# Mutational variants of a three-helix minibinder against ribosome-binding factor A

The target is bacterial ribosome-binding factor A; the sequence shown may be one domain of it.

Target sequence: MSKNLPYSRGDRIADEIYMMINESLVMRIADPRLVNVRITRVRMTKDLRIAYVYFHMYDTNDELKLSAASGLESAKGFLKREIGSALALKFVPDLKFFFDESIELCEKIDALSGGR

Starting minibinder, the first template: MSEKEKKEVKKLKKKFKKVSKEVKSKSKYNRREFLEEAFDSLRPLELVGKDKSLSDEEKILEILKKKIEFKENYLNQ

Predicted complex (target, then binder):
């Protein structure tokens, strides 16, 4: 008797990773490199071995983006431990961090639309 | 950096952990609502992260203070 969920197992795992990392950023992490970092989306590979984790920072620049990526990389072991514990996964996915360029694209489009 | 600042950071890290547990045990804790409020309220911390005149310890101290304050306000509504 299989459950028919509205989205895949990979999507459920991605949603939980999204929520867990954001909670950790607020509740467990005080790293100065990560103070204005939030996770905006997570996508899983089909084999569930990799989570692509997209982060965003308002009012940022390349130096701050690199610093944030370094901070996230430093936290990776801690984050994977929390994920493995919470989800009872056989193999905890690796986390790959990328800045979410799509949010800045949306802001540029809004600005070009002018004074709507 | 002073020994006074190191002691205060250690003390605040303990409180930070304690308050985080209290938030998660709150009967009406809602993850999505909590995160929306947190990212909105804590946004000014970006100025602390950018401030090159502050040491890492001074930044950590301010970050801990602000995150504790947010969590305590969330607990109290």
């Amino acid at each position: 008797m299989s459950k028919n969920l509205p989205y895949s197992r990979g999507d459920r795992i991605a949603d939980e990773i999204y929520m867990m990392i954001n909670e950790s950023l607020v509740m467990r992490i005080a790293d100065p490199r990560l103070v204005n970092v939030r996770i905006t989306r997570v996508r899983m590979t089909k084999d569930l071995r990799i989570a692509y984790v997209y982060f965003h920072m308002y009012d940022t620049n390349d130096e701050l983006k690199l610093s944030a990526a370094s901070g996230l990389e430093s936290a990776k072991g801690f984050l994977k431990r929390e994920i493995g514990s919470a989800l009872a996964l056989k193999f905890v996915p690796d986390l790959k961090f990328f800045f979410d360029e799509s949010i800045e694209l949306c802001e540029k489009i809004d600005a070009l639309s002018g004074g709507r | 950096m002073s020994e006074k600042e190191k002691k205060e950071v250690k003390k605040l890290k303990k409180k930070f952990k304690k308050v985080s547990k209290e938030v998660k045990s709150k009967s009406k804790y809602n993850r999505r609502e909590f995160l929306e409020e947190a990212f909105d309220s804590l946004r000014p911390l970006e100025l602390v992260g950018k401030d090159k005149s502050l040491s890492d310890e001074e930044k950590i101290l301010e970050i801990l203070k602000k995150k504790i304050e947010f969590k305590e306000n969330y607990l109290n509504q």

No laboratory measurement stands behind this note: the structures are computed, and each effect is called from how a structure prediction model rates the modelled interface.

## 1. Lys67→Arg

The mutation Lys67→Arg, in helix 3 of the binder, is strongly disfavored by the calculation, and the template stays unchanged. In the template, the Lys67 side chain hydrogen-bonds to the backbone of target Leu25 and Ile29 and lies against target Val26. Arg67 keeps the bond to Leu25, but its second bond moves to the backbone of Val35, and the Val26 contact disappears. Elsewhere, binder Arg31 loses its salt bridge with target Glu23. Arginine carries the same charge as lysine, so the likelier problem is its larger, differently shaped end group, which may not fit the place lysine occupies.

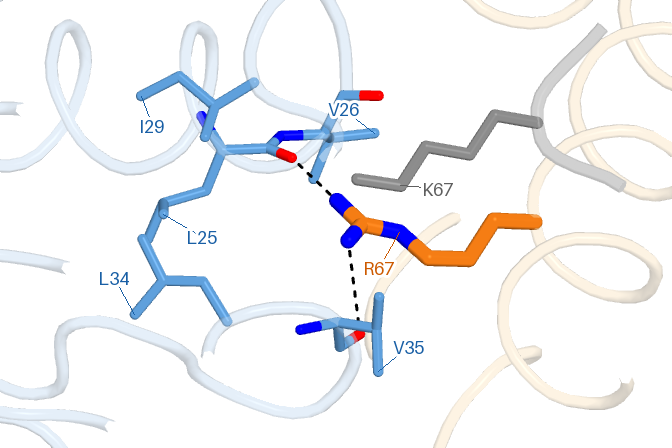
Close-up of Lys67→Arg with target Leu25, Val26, Ile29 and Val35; the old side chain is gray, the new one orange and the target's residues blue. Throughout, dashed lines are the polar contacts of just the one model drawn; the text goes by what most predictions agree on, which may be fewer bonds.

## 2. Lys24→Met

Replacing Lys24 in helix 1 with methionine makes no real difference in silico, so the template is retained. Lys24 forms a salt bridge with target Glu23 and also touches target Met27. Met24 gives up the charge pairing but keeps the Met27 contact. A plausible reading is that the salt bridge adds little here, since a neutral side chain performs as well without it.

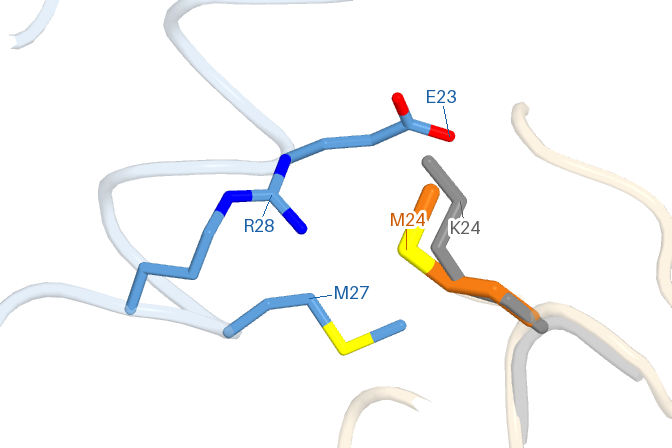
Close-up of Lys24→Met with target Glu23, Met27 and Arg28.

## 3. Ala38→Val

With Ala38→Val, in helix 2, the variant underperforms the template by a wide margin in silico and is not carried forward. Ala38 sits against target Val26, and so does Val38, so the direct contact survives. The losses are at other binder positions: Tyr29 no longer touches target Met27, Arg31 drops its salt bridge with target Glu23, and Lys50 leaves target Leu64. Valine is bulkier than alanine, and it may need more room than this close contact allows.

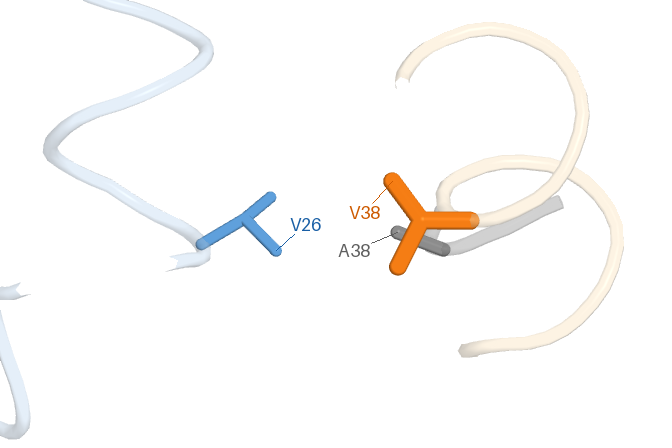
Close-up of Ala38→Val with target Val26.

## 4. Phe16→Leu

Phe16→Leu, in helix 1, is predicted to bind about as well as the template, which remains in place. Phe16 covers target Met27, Arg28 and Ile29; the smaller Leu16 reaches only the first two. Around it, binder Val23 loses its contact with Met27 and Lys71 its hydrogen bond to the Met27 backbone, while binder Leu35 gains contact with target Val26. Both side chains are hydrophobic, which may be enough at this position, with the aromatic ring not strictly needed.

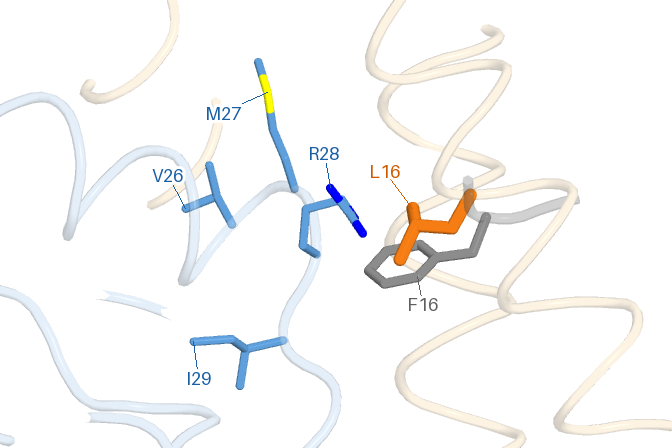
Close-up of Phe16→Leu with target Val26, Met27, Arg28 and Ile29.

## 5. Lys50→Leu

The calculation disfavors Lys50→Leu, a mutation in helix 2, and the template is kept. The Lys50 side chain hydrogen-bonds to the backbone of target Asp59 while resting on target Leu64. Leu50 preserves the Leu64 contact but cannot make the hydrogen bond. Losing a polar, positively charged group beside an acidic residue is a reasonable explanation for the predicted decline.

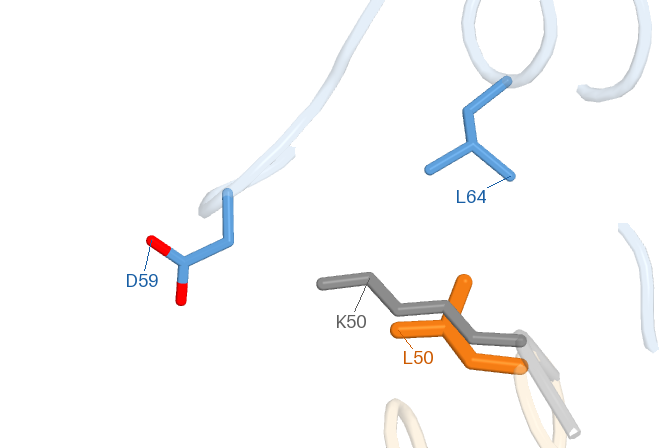
Close-up of Lys50→Leu with target Asp59 and Leu64.

## 6. Ile63→Gln

Ile63→Gln, in helix 3, leaves the predicted standing essentially unchanged, and the template carries on as before. Ile63 nestles among target Ala30, Pro32 and Val35. Gln63 still meets Ala30 and Val35, loses Pro32, and adds a side-chain hydrogen bond to the backbone of target Asp31. At a distance, binder Lys50 loses both its hydrogen bond to Asp59 and its contact with Leu64, while binder Phe16 gains target Val26 and Val48 gains target Val35. The new polar contact may offset the lost hydrophobic one.

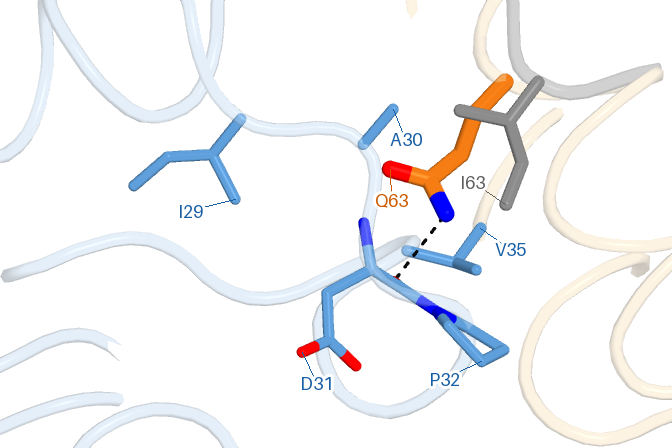
Close-up of Ile63→Gln with target Ala30, Asp31, Pro32 and Val35.

## 7. Lys59→Gln

The variant Lys59→Gln, also in helix 3, is predicted to bind worse than the template and is set aside. Lys59 lies along target Pro32, and Gln59 does the same. The mutation removes a positive charge and shortens the side chain, but no lost target contact accompanies it. The only other change is that binder Lys24 now sits near target Arg28, which has the same charge. The contacts therefore do not account clearly for the decline.

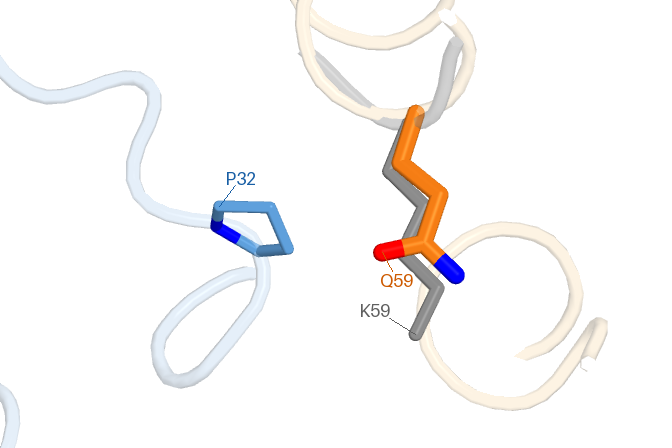
Close-up of Lys59→Gln with target Pro32.

## 8. Leu42→Met

Leu42→Met, in helix 2, falls far below the template in silico, so Leu42 stays. Neither side chain does much at the interface: each only grazes target Val26. In helix 3, binder Lys67 loses its contact with Val26 while Lys71 gains one, along with a hydrogen bond to the Val26 backbone. So small a rearrangement does not explain so large a predicted loss, and the cause remains open.

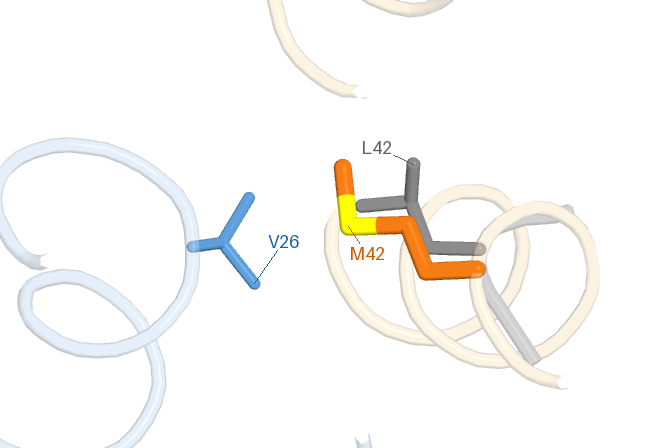
Close-up of Leu42→Met with target Val26.

## 9. Arg31→Leu

Arg31→Leu, near the start of helix 2, is heavily disfavored by the calculation; the template keeps its arginine. Arg31 forms salt bridges with target Glu16 and Glu23 and also touches target Met19. Leu31 still reaches Met19 and Glu23, but both salt bridges are gone. Nearby, binder Tyr29 loses target Met27 and binder Leu35 loses Glu23. Leaving two acidic target residues without their positive partner probably accounts for much of the predicted loss.

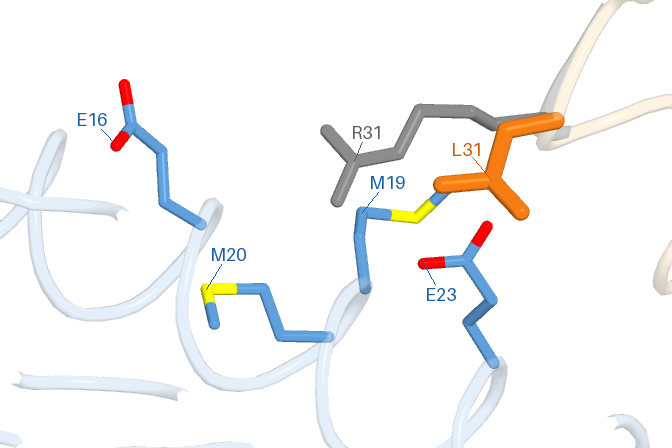
Close-up of Arg31→Leu with target Glu16, Met19, Met20 and Glu23.

## 10. Ser20→Gly

Ser20→Gly, in helix 1, outperforms the template in silico by a plain margin, and the glycine is carried into a new template. Ser20 hydrogen-bonds through its side chain to the backbone of target Met27 and rests against that residue. Gly20 has no side chain, so the bond is lost and only a faint contact with Met27 remains. The contact list by itself would suggest a loss, so it does not explain the gain. One possibility is that the smaller residue relieves crowding beside Met27.

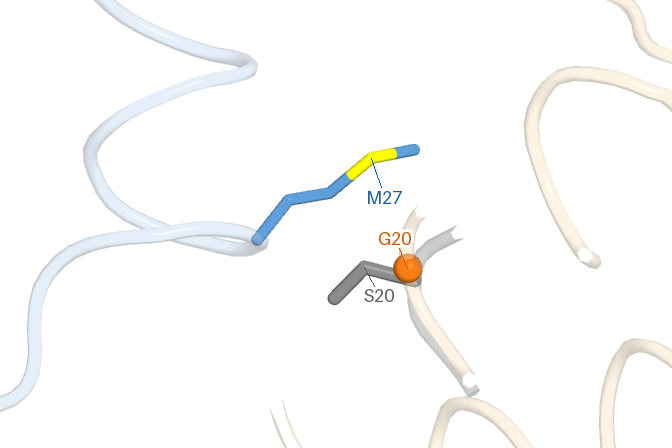
Close-up of Ser20→Gly with target Met27.

## 11. Lys24→Met, on the Gly20 template

Repeated on the Gly20 template, Lys24→Met again scores level with its parent, and Lys24 is retained. The contacts change as they did before: the salt bridge with target Glu23 goes and the contact with target Met27 stays. The glycine four residues earlier in helix 1 does not alter the result, which supports the inference that this salt bridge contributes little to the predicted interface.

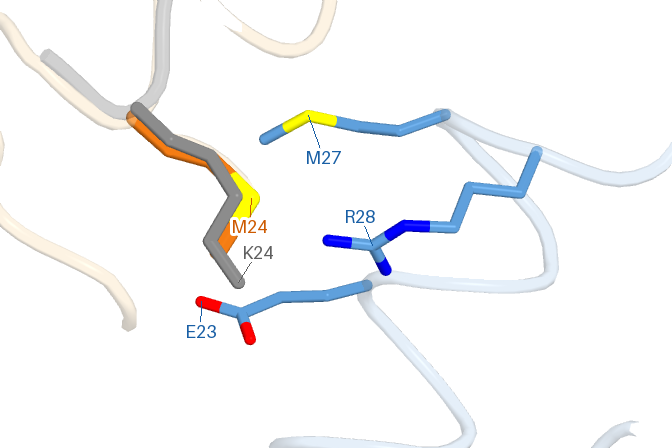
Close-up of Lys24→Met on the Gly20 template, with target Glu23, Met27 and Arg28.

## 12. Lys71→Met

The calculation favors Lys71→Met, near the end of helix 3, by a plain margin, and the template now carries both Gly20 and Met71. The Lys71 side chain hydrogen-bonds to the backbone of target Met27 and lies against the same residue. Met71 loses the bond but keeps the contact, while binder Tyr29 no longer touches Met27. A flexible, uncharged side chain may simply suit the hydrophobic Met27 better than a lysine does.

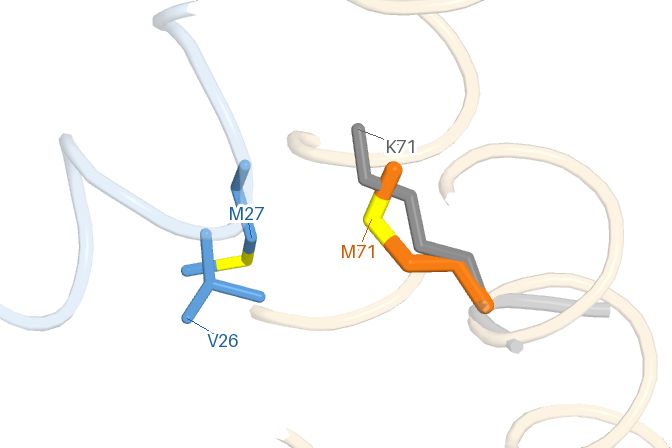
Close-up of Lys71→Met with target Val26 and Met27.

## 13. Lys24→His

Lys24→His is neutral in silico, and the template with Gly20 and Met71 continues. Lys24 again starts with its salt bridge to target Glu23 and its contact with target Met27. His24 has only glancing contact with Glu23, Met27 and Arg28. Since methionine and histidine both match lysine here, the position appears tolerant, needing neither the full positive charge nor a firm hold on Met27.

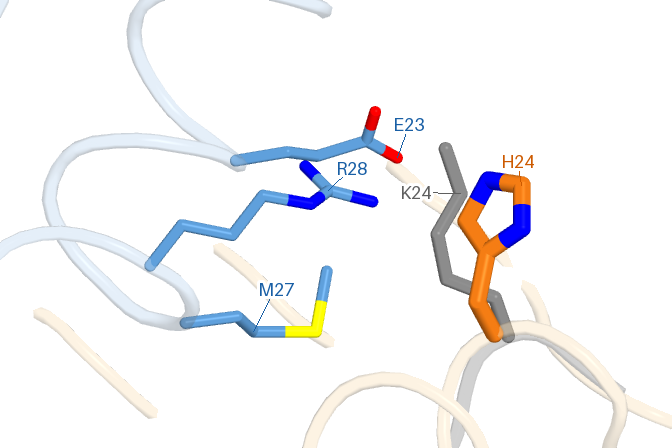
Close-up of Lys24→His with target Glu23, Met27 and Arg28.

## 14. Lys17→Glu

Reversing the charge at position 17, in helix 1, with Lys17→Glu produces no clear predicted change, so lysine remains. Lys17 sits near target Arg28, a pairing of like charges. Glu17 removes that repulsion but settles into no lasting contact with the target. An acidic residue could in principle attract Arg28, yet the model shows no such pairing, which is consistent with the flat outcome.

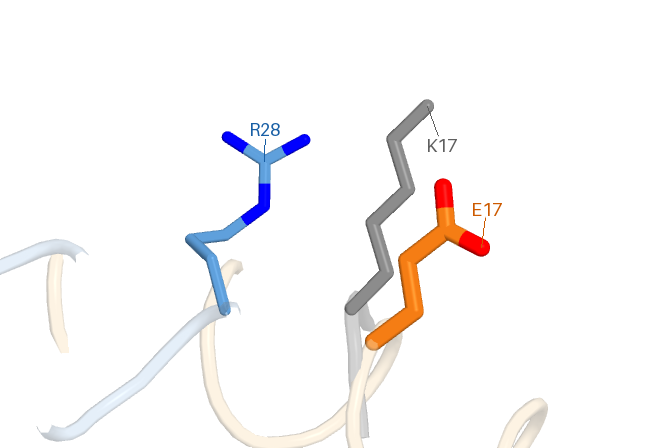
Close-up of Lys17→Glu with target Arg28.

## 15. Arg32→Leu

Arg32→Leu, in helix 2, performs on a par with the template in silico and is not adopted. Arg32 only brushes target Met19, whereas Leu32 lies firmly against it. This added hydrophobic contact brings no predicted benefit, perhaps because it lies beside Arg31, whose stronger contacts already hold this area.

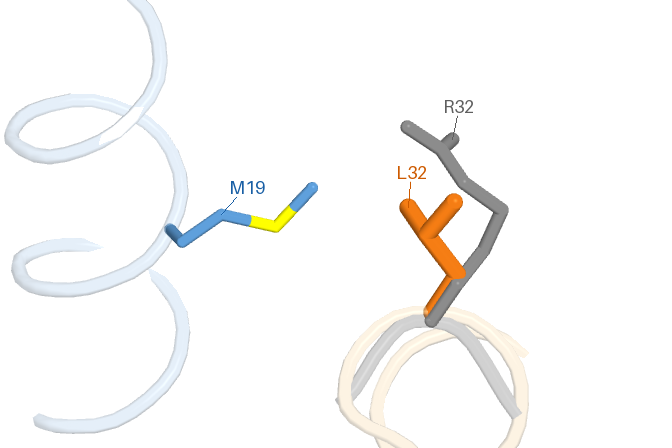
Close-up of Arg32→Leu with target Met19.

## 16. Glu46→Tyr

Glu46→Tyr, further along helix 2, is predicted to bind no better and no worse, and the template stands. Glu46 touches target Asn36 and sits near target Asp59, which shares its negative charge. Tyr46 keeps Asn36, adds contacts with target Tyr58 and Asp59, and removes the like-charge pairing. Meanwhile, the salt bridge to Asp59 passes from binder Arg43 to binder Lys50. The gains near Tyr46 may be balanced by the loss at Arg43.

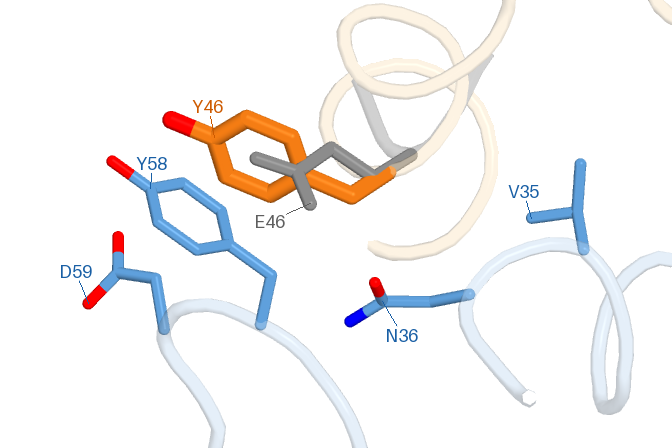
Close-up of Glu46→Tyr with target Val35, Asn36, Tyr58 and Asp59.

## 17. Lys17→Ile

Lys17→Ile neither outperforms nor underperforms the template in silico, and Lys17 is kept. The isoleucine, like the glutamate tried at this position, takes away the like charge near target Arg28 and makes no steady contact of its own. Positive, negative and hydrophobic side chains all give similar predictions, so position 17 probably lies at the margin of the interface.

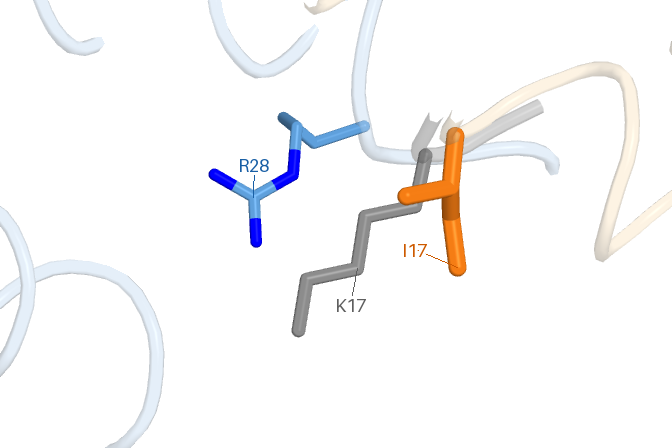
Close-up of Lys17→Ile with target Arg28.

## The overall best design

The best design is the starting minibinder with two mutations, Ser20→Gly and Lys71→Met. Each is favored when added in turn, and together they are predicted to outperform the start by a large margin, with a confidently modelled interface.

Final minibinder: MSEKEKKEVKKLKKKFKKVGKEVKSKSKYNRREFLEEAFDSLRPLELVGKDKSLSDEEKILEILKKKIEFMENYLNQ

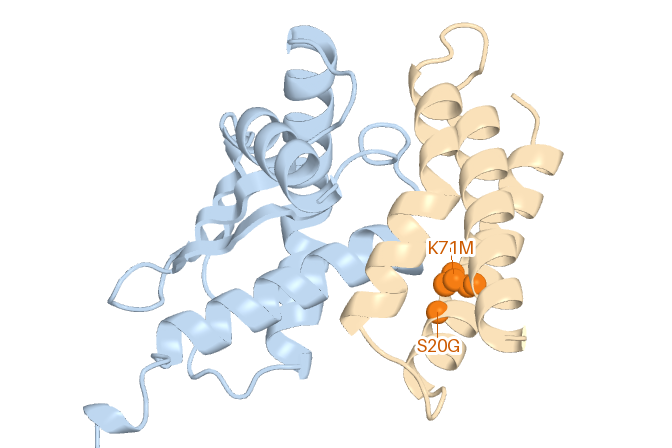
The whole final complex, with the target in pale blue, the binder in pale orange, and the side chains that differ from the start, at positions 20 and 71, as orange spheres.

## What this target wants from a binder

The predictions favor a hydrophobic surface over target Val26 and Met27, framed by well-placed positive charges. Binder position 31 is best served by arginine, which can pair with target Glu16 and Glu23; leucine there is costly. Position 67 calls for lysine specifically, since arginine fares much worse despite its equal charge. Lysine is also preferred at position 50, near target Asp59, and at position 59, beside Pro32, though the reason at 59 is unclear. The Lys50 contacts also vanish in the neutral Ile63→Gln variant, so their loss alone may not decide the outcome.

Against Val26, position 38 should stay as small as alanine. Leucine is preferred to methionine at position 42, for reasons the contacts do not show. Near Met27, glycine at position 20 and methionine at position 71 are favored, even though each gives up a hydrogen bond to the target's backbone. Counting hydrogen bonds is therefore a poor guide here.

Other positions leave more freedom. Position 16 accepts phenylalanine or leucine, and position 63 accepts isoleucine or glutamine. Positions 17, 24, 32 and 46 tolerate the changes tried, so they offer little predicted gain. What to avoid is extra bulk at position 38, loss of the positive charge at position 31, and the assumption that lysine and arginine are interchangeable at position 67.